Designing an antibody Fv against a YlxR family protein

The site on this YlxR family protein, from a Clostridiaceae bacterium, mixes loops rich in lysine and arginine with acidic helical surface and exposed nonpolar side chains. A binder must bury the greasy parts while giving the charged groups something in exchange for the water they lose.

Target: MCAGCRERFEKTSMIRVARSPEGSAMYDPTKRITGRGAYLCYNRKCIDIARKRRALERALKVNIPDSLWEELGRALEEHTADEVIGSDCRSNTK

Starting Fv: VH: QVQLVQSGAEVKKPGASVKVSCKASGYTFINQVIGWFRQAPGQGLEWIGDIIIPYGYINYNEIFKGKATMTADTSTNTAYMELSSLRSEDTAVYYCSRLRPPSLSDYWGQGTLVTVSS VL: DIQMTQRPDSLSASVGDRVTMSCKSSQSLYDSDLKKEMLTWYQQKPGQPPKLLIYWASNRASGVPDRFSGSGSGTDFTFTISSLQPEDIATYYCQNIVGPSLTFGQGTKVEIK

Here is the predicted structure of the unmutated complex.
């Protein structure tokens, strides 16, 4: 489940944010960083909702610096530009 | 066009170290993962580890922990892997690869032969 | 670590034949969060680096011909070449991407009769 939109889509291209054993939050493109993780769609709306609602802070129980939110935005841009793997999180239509 | 170009072949004596470079072009190094693999002559593939840029976080194959060191220089778009305390069984072709989420090796370097001979 | 076993070690077939090989893992490769089988197939032609063919057990990577396909779930996976071509001479590897180690099978070498 995406921490932002709370929708259930294919999870195959979701962003993972991990809390490292040292207690810091990191963008985890490998999905193999040891520790608790939370997931977001590759979608600007989902990232913005999660940031506004402090969804990652609740899920990971750690402060999320502004620089990490900026990194997640860049990860979205790079994912959109590279089409090896298709998008799995659809925009909701009204 | 995405391209990974590795440094040239190396011949080393047992006990030495080797540092293999992997220069990326055709994409930005930001938020990227570079994996390192090896293949001994006539054998299969073995994952060594991968480095998450820009953090420098390394996921290791446990058997290479303490033997392999991975670094990256974002100013030159170059990743490095250093093997220490070389033995003859470390003779292999070493590959770098770009890993796409979730750990898919979509582009590979040409390989670097490291020969360890007494 | 998850062990990956491929069968057969090698095979010979004629151009146009359907070729099938298996990959078995010591543990399930199903990821319940991603709802995907975390298995990848690579092709390695002689003297070349590996090339990504199949991800999530059954999805073809961009630019991979339709004759290559993958299937399976849990611990049992199959890779198929529907109509073998001369350029398909290679060794094929499965890989576990669950981790923590990204382990490969030993490979299946495909040759033309």
């Amino acid at each position: 489940m995406c921490a932002g939109c709370r929708e259930r889509f294919e999870k195959t291209s979701m962003i993972r944010v991990a809390r490292s054993p040292e207690g810091s939050a990191m963008y985890d493109p490998t999905k193999r960083i040891t520790g608790r993780g939370a997931y977001l769609c590759y979608n600007r709306k989902c990232i913005d909702i999660a940031r506004k609602r402090r969804a990652l802070e609740r899920a990971l129980k750690v402060n999320i610096p502004d620089s990490l939110w900026e990194e997640l935005g860049r990860a979205l841009e790079e994912h959109t530009a590279d089409e090896v793997i298709g998008s799995d999180c659809r925009s909701n239509t009204k | 066009q995405v391209q990974l170009v590795q440094s040239g072949a190396e011949v080393k004596k047992p006990g030495a170290s080797v540092k293999v470079s992997c220069k990326a072009s055709g994409y930005t190094f930001i938020n990227q993962v570079i994996g390192w693999f090896r293949q001994a002559p006539g054998q299969g593939l073995e994952w060594i580890g991968d480095i998450i840029i820009p953090y420098g976080y390394i996921n290791y194959n446990e058997i290479f922990k303490g033997k392999a060191t991975m670094t990256a220089d974002t100013s030159t778009n170059t990743a490095y892997m250093e093997l220490s305390s070389l033995r003859s069984e470390d003779t292999a072709v070493y590959y770098c690869s770009r890993l796409r989420p979730p750990s898919l090796s979509d582009y590979w370097g040409q390989g670097t032969l490291v020969t360890v001979s007494s | 670590d998850i062990q990956m076993t491929q069968r057969p070690d090698s095979l010979s077939a004629s151009v146009g034949d359907r070729v099938t090989m298996s990959c078995k893992s010591s543990q399930s490769l199903y990821d319940s969060d991603l709802k995907k089988e975390m298995l990848t197939w690579y092709q390695q032609k002689p003297g070349q680096p590996p090339k990504l063919l199949i991800y999530w057990a059954s999805n073809r990577a961009s630019g991979v011909p339709d004759r290559f396909s993958g299937s399976g779930s849990g611990t049992d996976f199959t890779f198929t070449i529907s109509s073998l071509q001369p350029e398909d001479i290679a060794t094929y590897y499965c890989q576990n991407i669950v981790g923590p180690s990204l382990t490969f099978g030993q490979g299946t070498k495909v040759e033309i009769k």

Numbering runs sequentially along each chain, not by an antibody scheme. All structures and binding changes are computed from modelled interfaces, not measured. Each mutant is compared with the template, the best design so far, initially the starting Fv.

Heavy-chain P101Q with L104I scores level with the template. These CDR-H3 positions give up contacts with target Pro29 and Ile85, while heavy-chain Pro102 settles against target Thr30 and Lys31, perhaps compensating. The template stays.

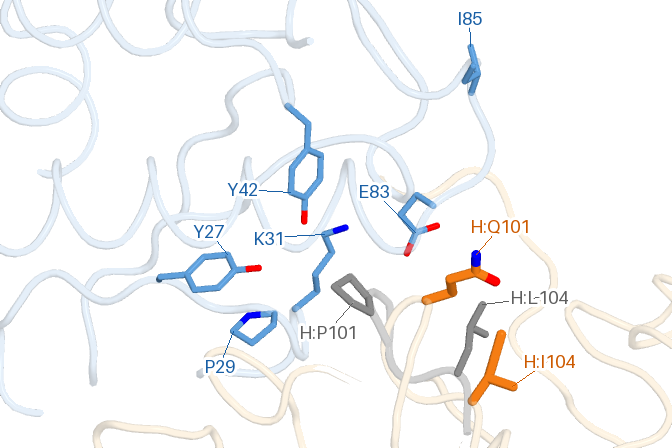
Heavy-chain P101Q and L104I near target Pro29 and Ile85, with old side chains gray, new ones orange and target residues blue. Here and below, any dashes link polar atoms that lie close in one sampled model; a bond that most other predictions lack is treated as absent in the text.

Heavy-chain D50E, P54K and Y57W with light-chain W56I are disfavored by the calculation. In the template, heavy-chain Asp50 pairs with target Arg32, heavy-chain Tyr57 covers target Met26 and Ile33, and light-chain Trp56 meets target Thr12 and Ile85. The mutant cannot be placed reliably, so the cause is unclear.

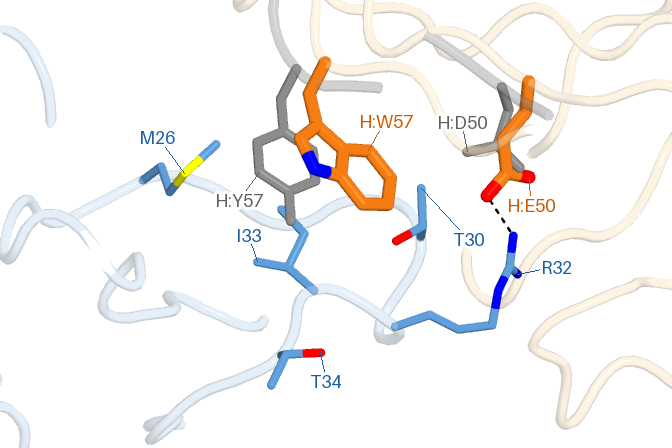
Heavy-chain Y57W and D50E with target Met26, Arg32 and Ile33.

Heavy-chain D50A with L104I is expected to reduce affinity. The pose is again uncertain, but L104I was tolerated earlier, so suspicion falls on alanine, which cannot form the salt bridge to target Arg32.

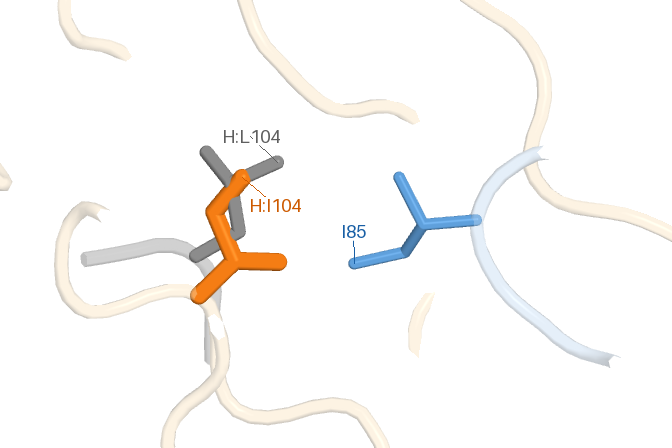
Heavy-chain L104I beside target Ile85.

Heavy-chain R100H, P101Y and P102Q with light-chain L34E leave predicted affinity about unchanged. They remove the arginine that pairs with target Asp82 and the leucine against target Lys11 and Lys31, but without a dependable pose we cannot say what replaces these contacts. None is kept.

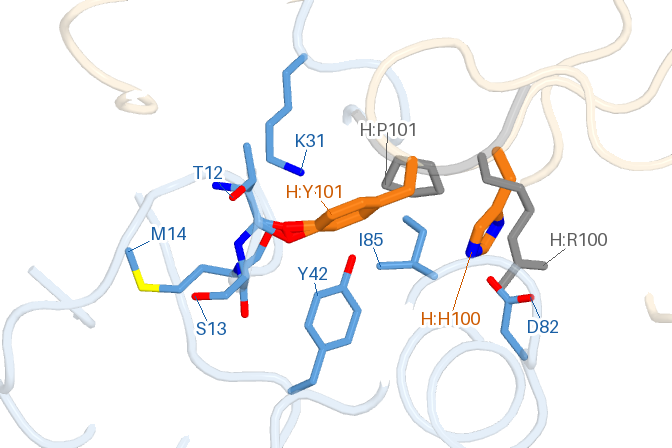
Heavy-chain P101Y and R100H with target Lys31, Tyr42, Asp82 and Ile85.

Heavy-chain I30F with N31F is predicted to boost binding greatly. In CDR-H1, Ile30 only grazed the target helix, whereas Phe30 lies against target Arg74. Asn31 touched target Tyr27 and hydrogen-bonded to the Glu71 backbone; Phe31 spreads across Tyr27, Glu71, Arg74 and Ala75. Both new residues hydrogen-bond through their backbones to target Glu78, which loses its bond to heavy-chain Gln32. The rings probably suit the aliphatic stretches of these charged side chains. The pair enters the template.

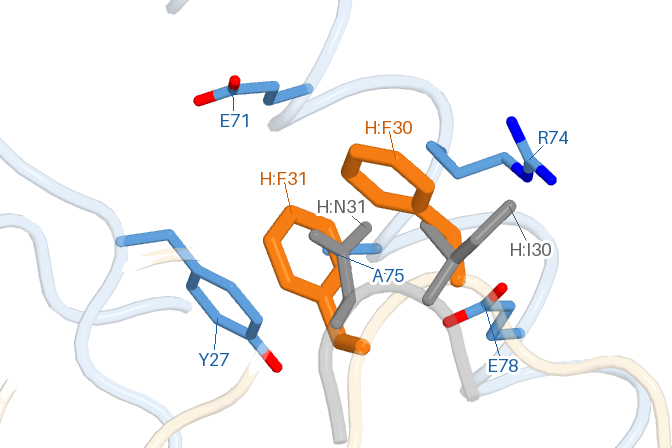
Heavy-chain N31F and I30F with target Tyr27, Glu71, Arg74, Ala75 and Glu78.

Heavy-chain F30I with light-chain D33N, K35G and E37N scores far below the template. Ile30 touches target Glu78 but loses Arg74, and both backbone bonds to Glu78 disappear. Light-chain residue 33 also trades a salt bridge with target Lys11 for a hydrogen bond, so the lost ring may not be the only cost.

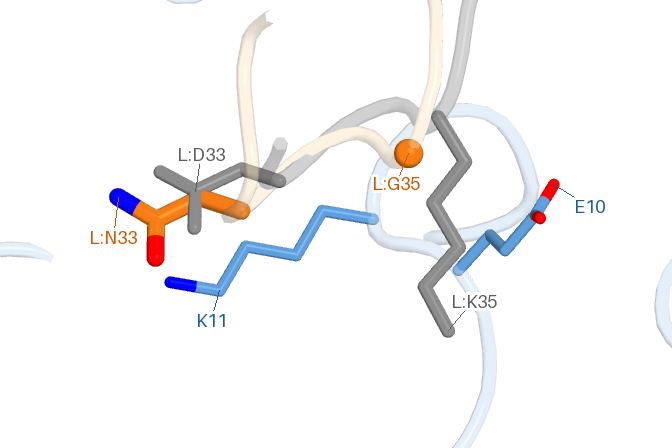
Light-chain D33N and K35G beside target Glu10 and Lys11.

With heavy-chain F31L and Y55P, predicted affinity decreases sharply. Leu31 reaches the same residues as phenylalanine, but the backbone bonds to target Glu78 go. Tyr55, in CDR-H2, covered target Met26, Tyr27 and Glu71 and hydrogen-bonded to the Tyr27 backbone and to Glu71; proline retains only Met26. Either substitution could be costly.

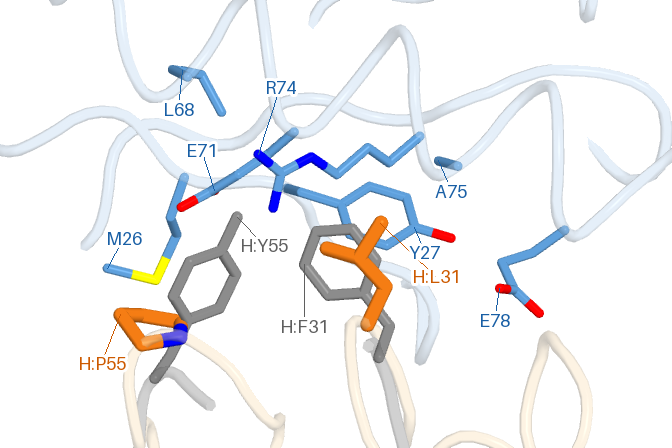
Heavy-chain F31L and Y55P with target Met26, Tyr27, Glu71 and Glu78.

Heavy-chain L104M with light-chain L102E is predicted to diminish binding. Glu102, in CDR-L3, forms a salt bridge with target Arg32 where leucine made nonpolar contact, but heavy-chain Asn59 loses target Thr30 and Arg32, and Met104 only brushes target Ile85. The new ion pair may not repay the cost of desolvation.

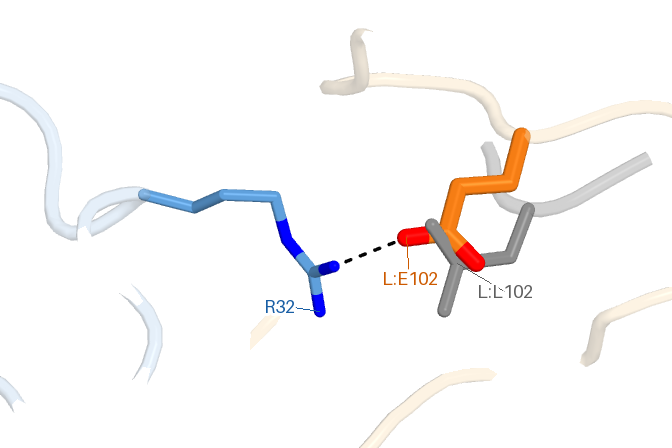
Light-chain L102E beside target Arg32.

Heavy-chain F31W with light-chain K35W scores above the template. Trp31 keeps the phenylalanine's contacts and adds a hydrogen bond to the target Glu71 backbone, presumably from its indole NH. In CDR-L1, Trp35 rests against target Arg8, where lysine hardly reached Glu10, and light-chain Asp31 gains a salt bridge to target Lys31. Both tryptophans are carried forward.

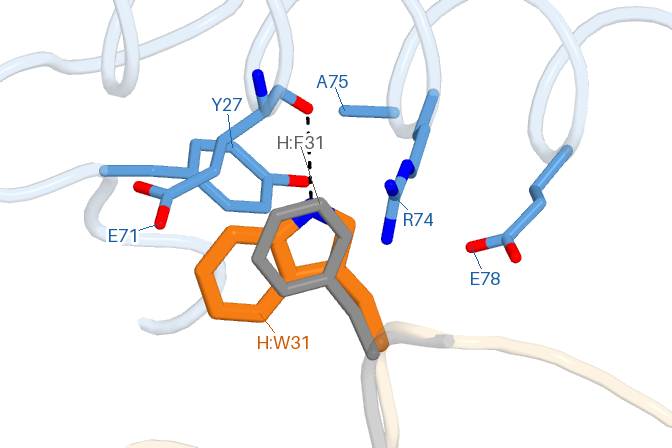
Heavy-chain F31W with target Tyr27, Glu71, Arg74, Ala75 and Glu78.

Heavy-chain W31F with light-chain D33N makes no clear difference to predicted binding. The bond to the target Glu71 backbone and the light-chain Asp31 salt bridge vanish, while Asn33 touches target Tyr39 as aspartate did. Ring coverage may therefore matter more than the indole's hydrogen bond. The template stands.

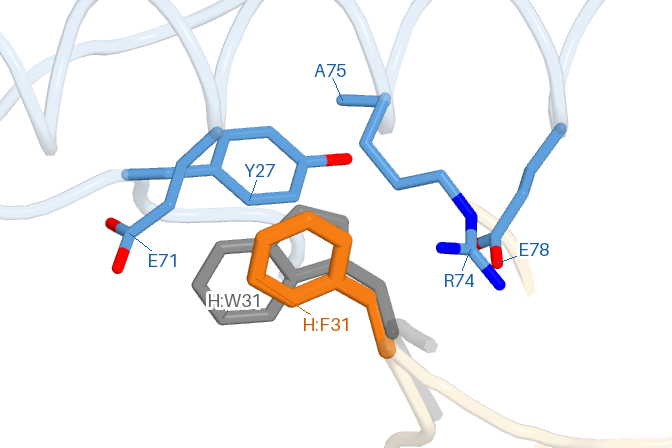
Heavy-chain W31F with target Tyr27, Glu71, Arg74 and Ala75.

Heavy-chain Y55D with light-chain D31W is strongly disfavored by the calculation. Asp55 forfeits the tyrosine's packing and hydrogen bonds and puts a negative charge beside target Glu71, a likely repulsion. Light-chain Trp31 still touches target Lys31 but cannot form the salt bridge, and heavy-chain Arg100 loses its own with target Asp82.

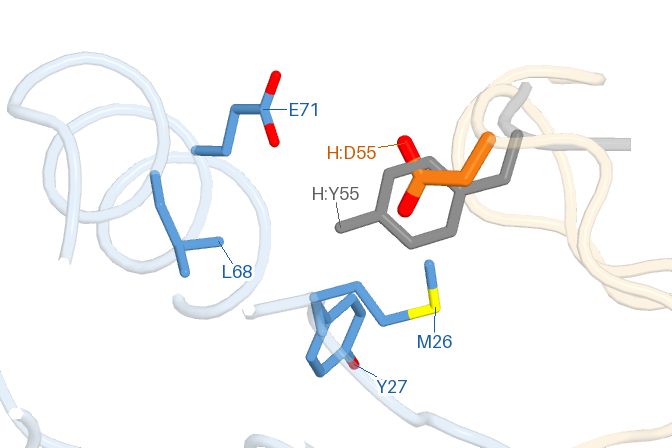
Heavy-chain Y55D with target Met26, Tyr27, Leu68 and Glu71.

Heavy-chain F30V with light-chain L102R is expected to reduce affinity greatly. No trustworthy pose emerges. Plausibly, valine is too short to cover target Arg74, and the new arginine is unwelcome beside target Arg32.

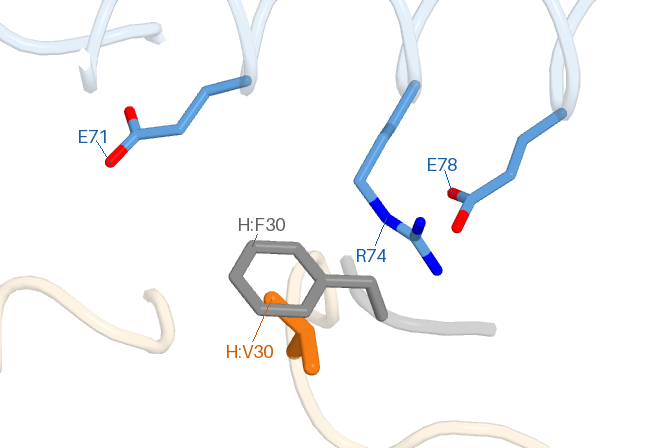
Heavy-chain F30V with target Glu71, Arg74 and Glu78.

With light-chain D33N, L34E, K36R and M38R, predicted affinity increases. Leu34 lay against target Lys31 and Tyr39; Glu34 forms a salt bridge with Lys31, contacts Ser13 and Met14, and hydrogen-bonds to the Met14 backbone and, through its own backbone, to that of Lys11. Arg36 also bonds to the target Lys11 backbone and Arg38 leans on target Lys31, where their predecessors made only glancing contact. Asn33 stays on target Tyr39. Together these apparently outweigh the lost light-chain Asp31 salt bridge, and all four join the template.

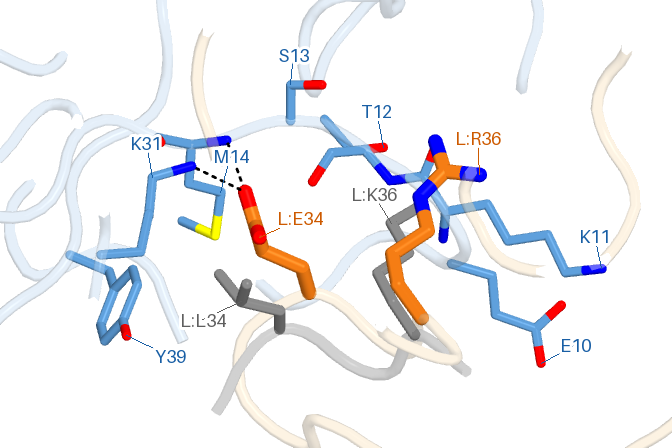
Light-chain L34E and K36R with target Lys11, Ser13, Met14 and Lys31.

Heavy-chain F30R with light-chain W35K scores far below the template. Arg30 sets a positive charge next to target Arg74, and neighboring heavy-chain Trp31 loses target Ala75 and its bond to the Glu71 backbone. Lys35 keeps target Glu10 but loses Arg8. Both swap a ring for a cation near an arginine, so both may contribute.

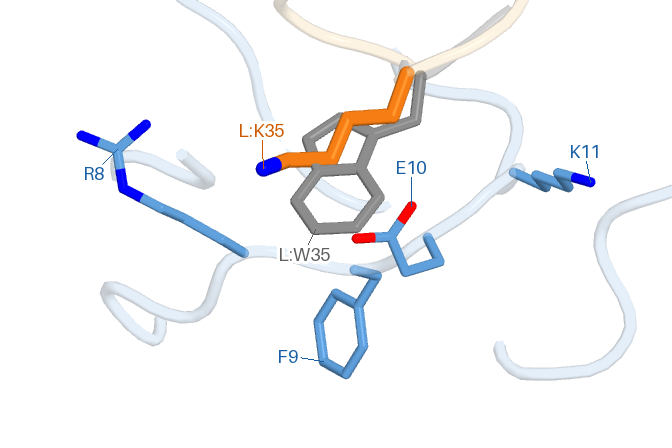
Light-chain W35K with target Arg8, Phe9, Glu10 and Lys11.

Heavy-chain L104F with light-chain R36Q scores about even with the template, which is retained. Neither residue at 104 holds a steady contact. Gln36 still touches target Lys11 without the backbone hydrogen bond, suggesting that bond is dispensable.

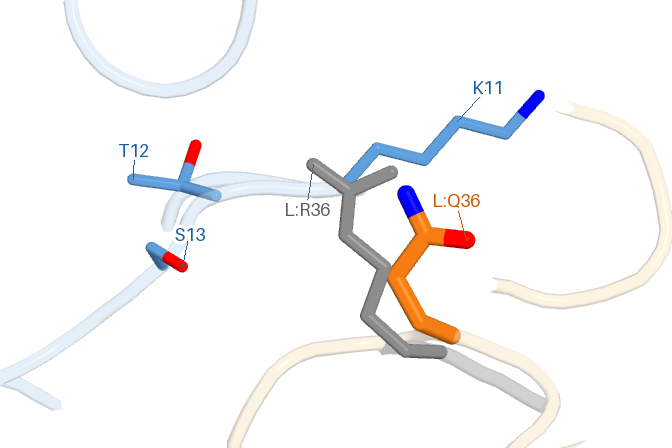
Light-chain R36Q with target Lys11, Thr12 and Ser13.

Light-chain N33D with E34L is predicted to diminish binding. Residue 33 touches target Tyr39 either way, but Leu34 gives up the salt bridge to target Lys31 and the bonds to the Lys11 and Met14 backbones, and light-chain Arg38 shifts from target Lys31 to the Thr30 backbone. Glu34 is the likelier loss, though it is not isolated.

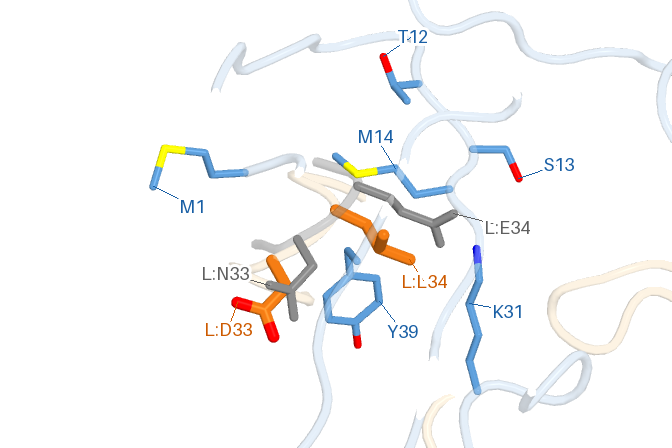
Light-chain E34L and N33D with target Ser13, Met14, Lys31 and Tyr39.

Heavy-chain L99I with L104W has no appreciable effect on predicted affinity. Leu99 only skimmed target Arg32, and neither new side chain engages the target consistently, which fits the flat result. Neither is adopted.

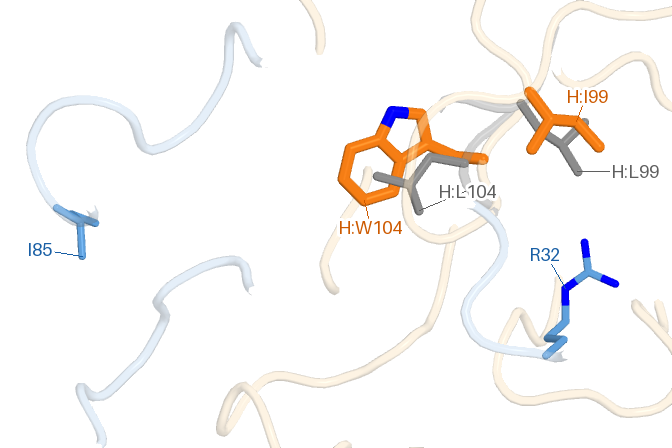
Heavy-chain L104W and L99I with target Arg32 and Ile85.

The best design carries heavy-chain I30F and N31W with light-chain D33N, L34E, K35W, K36R and M38R. It scores far above the starting Fv, with a confidently modelled interface.

Final Fv: VH: QVQLVQSGAEVKKPGASVKVSCKASGYTFFWQVIGWFRQAPGQGLEWIGDIIIPYGYINYNEIFKGKATMTADTSTNTAYMELSSLRSEDTAVYYCSRLRPPSLSDYWGQGTLVTVSS VL: DIQMTQRPDSLSASVGDRVTMSCKSSQSLYDSNEWRERLTWYQQKPGQPPKLLIYWASNRASGVPDRFSGSGSGTDFTFTISSLQPEDIATYYCQNIVGPSLTFGQGTKVEIK

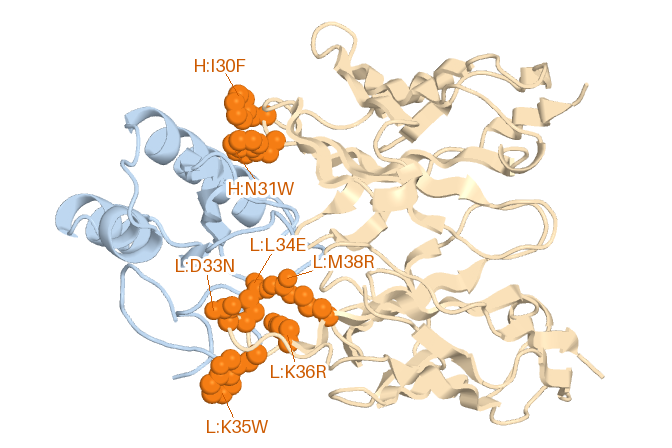
The final complex, with the target pale blue, the binder pale orange and side chains that differ from the start as orange spheres.

The predictions favor aromatic rings against the target helix: phenylalanine at heavy-chain 30 over target Arg74, and tryptophan or phenylalanine at heavy-chain 31 across target Tyr27, Glu71 and Ala75, with both backbones bonded to Glu78. Heavy-chain Tyr55 adjoins this patch, supplying both a ring and hydrogen bonds. For the target's basic loops, they favor heavy-chain Asp50 and light-chain Leu102 at Arg32, light-chain Glu34 at Lys31 and the backbone around Met14, and light-chain Trp35 at Arg8. Heavy-chain 104 and light-chain 33 and 36 look more permissive.

The calculation disfavors mutants with aliphatic replacements for the heavy-chain rings, like charges beside target Glu71 or Arg74, or either charge at light-chain 102. Because every mutant combines substitutions, these single-position preferences remain inferences.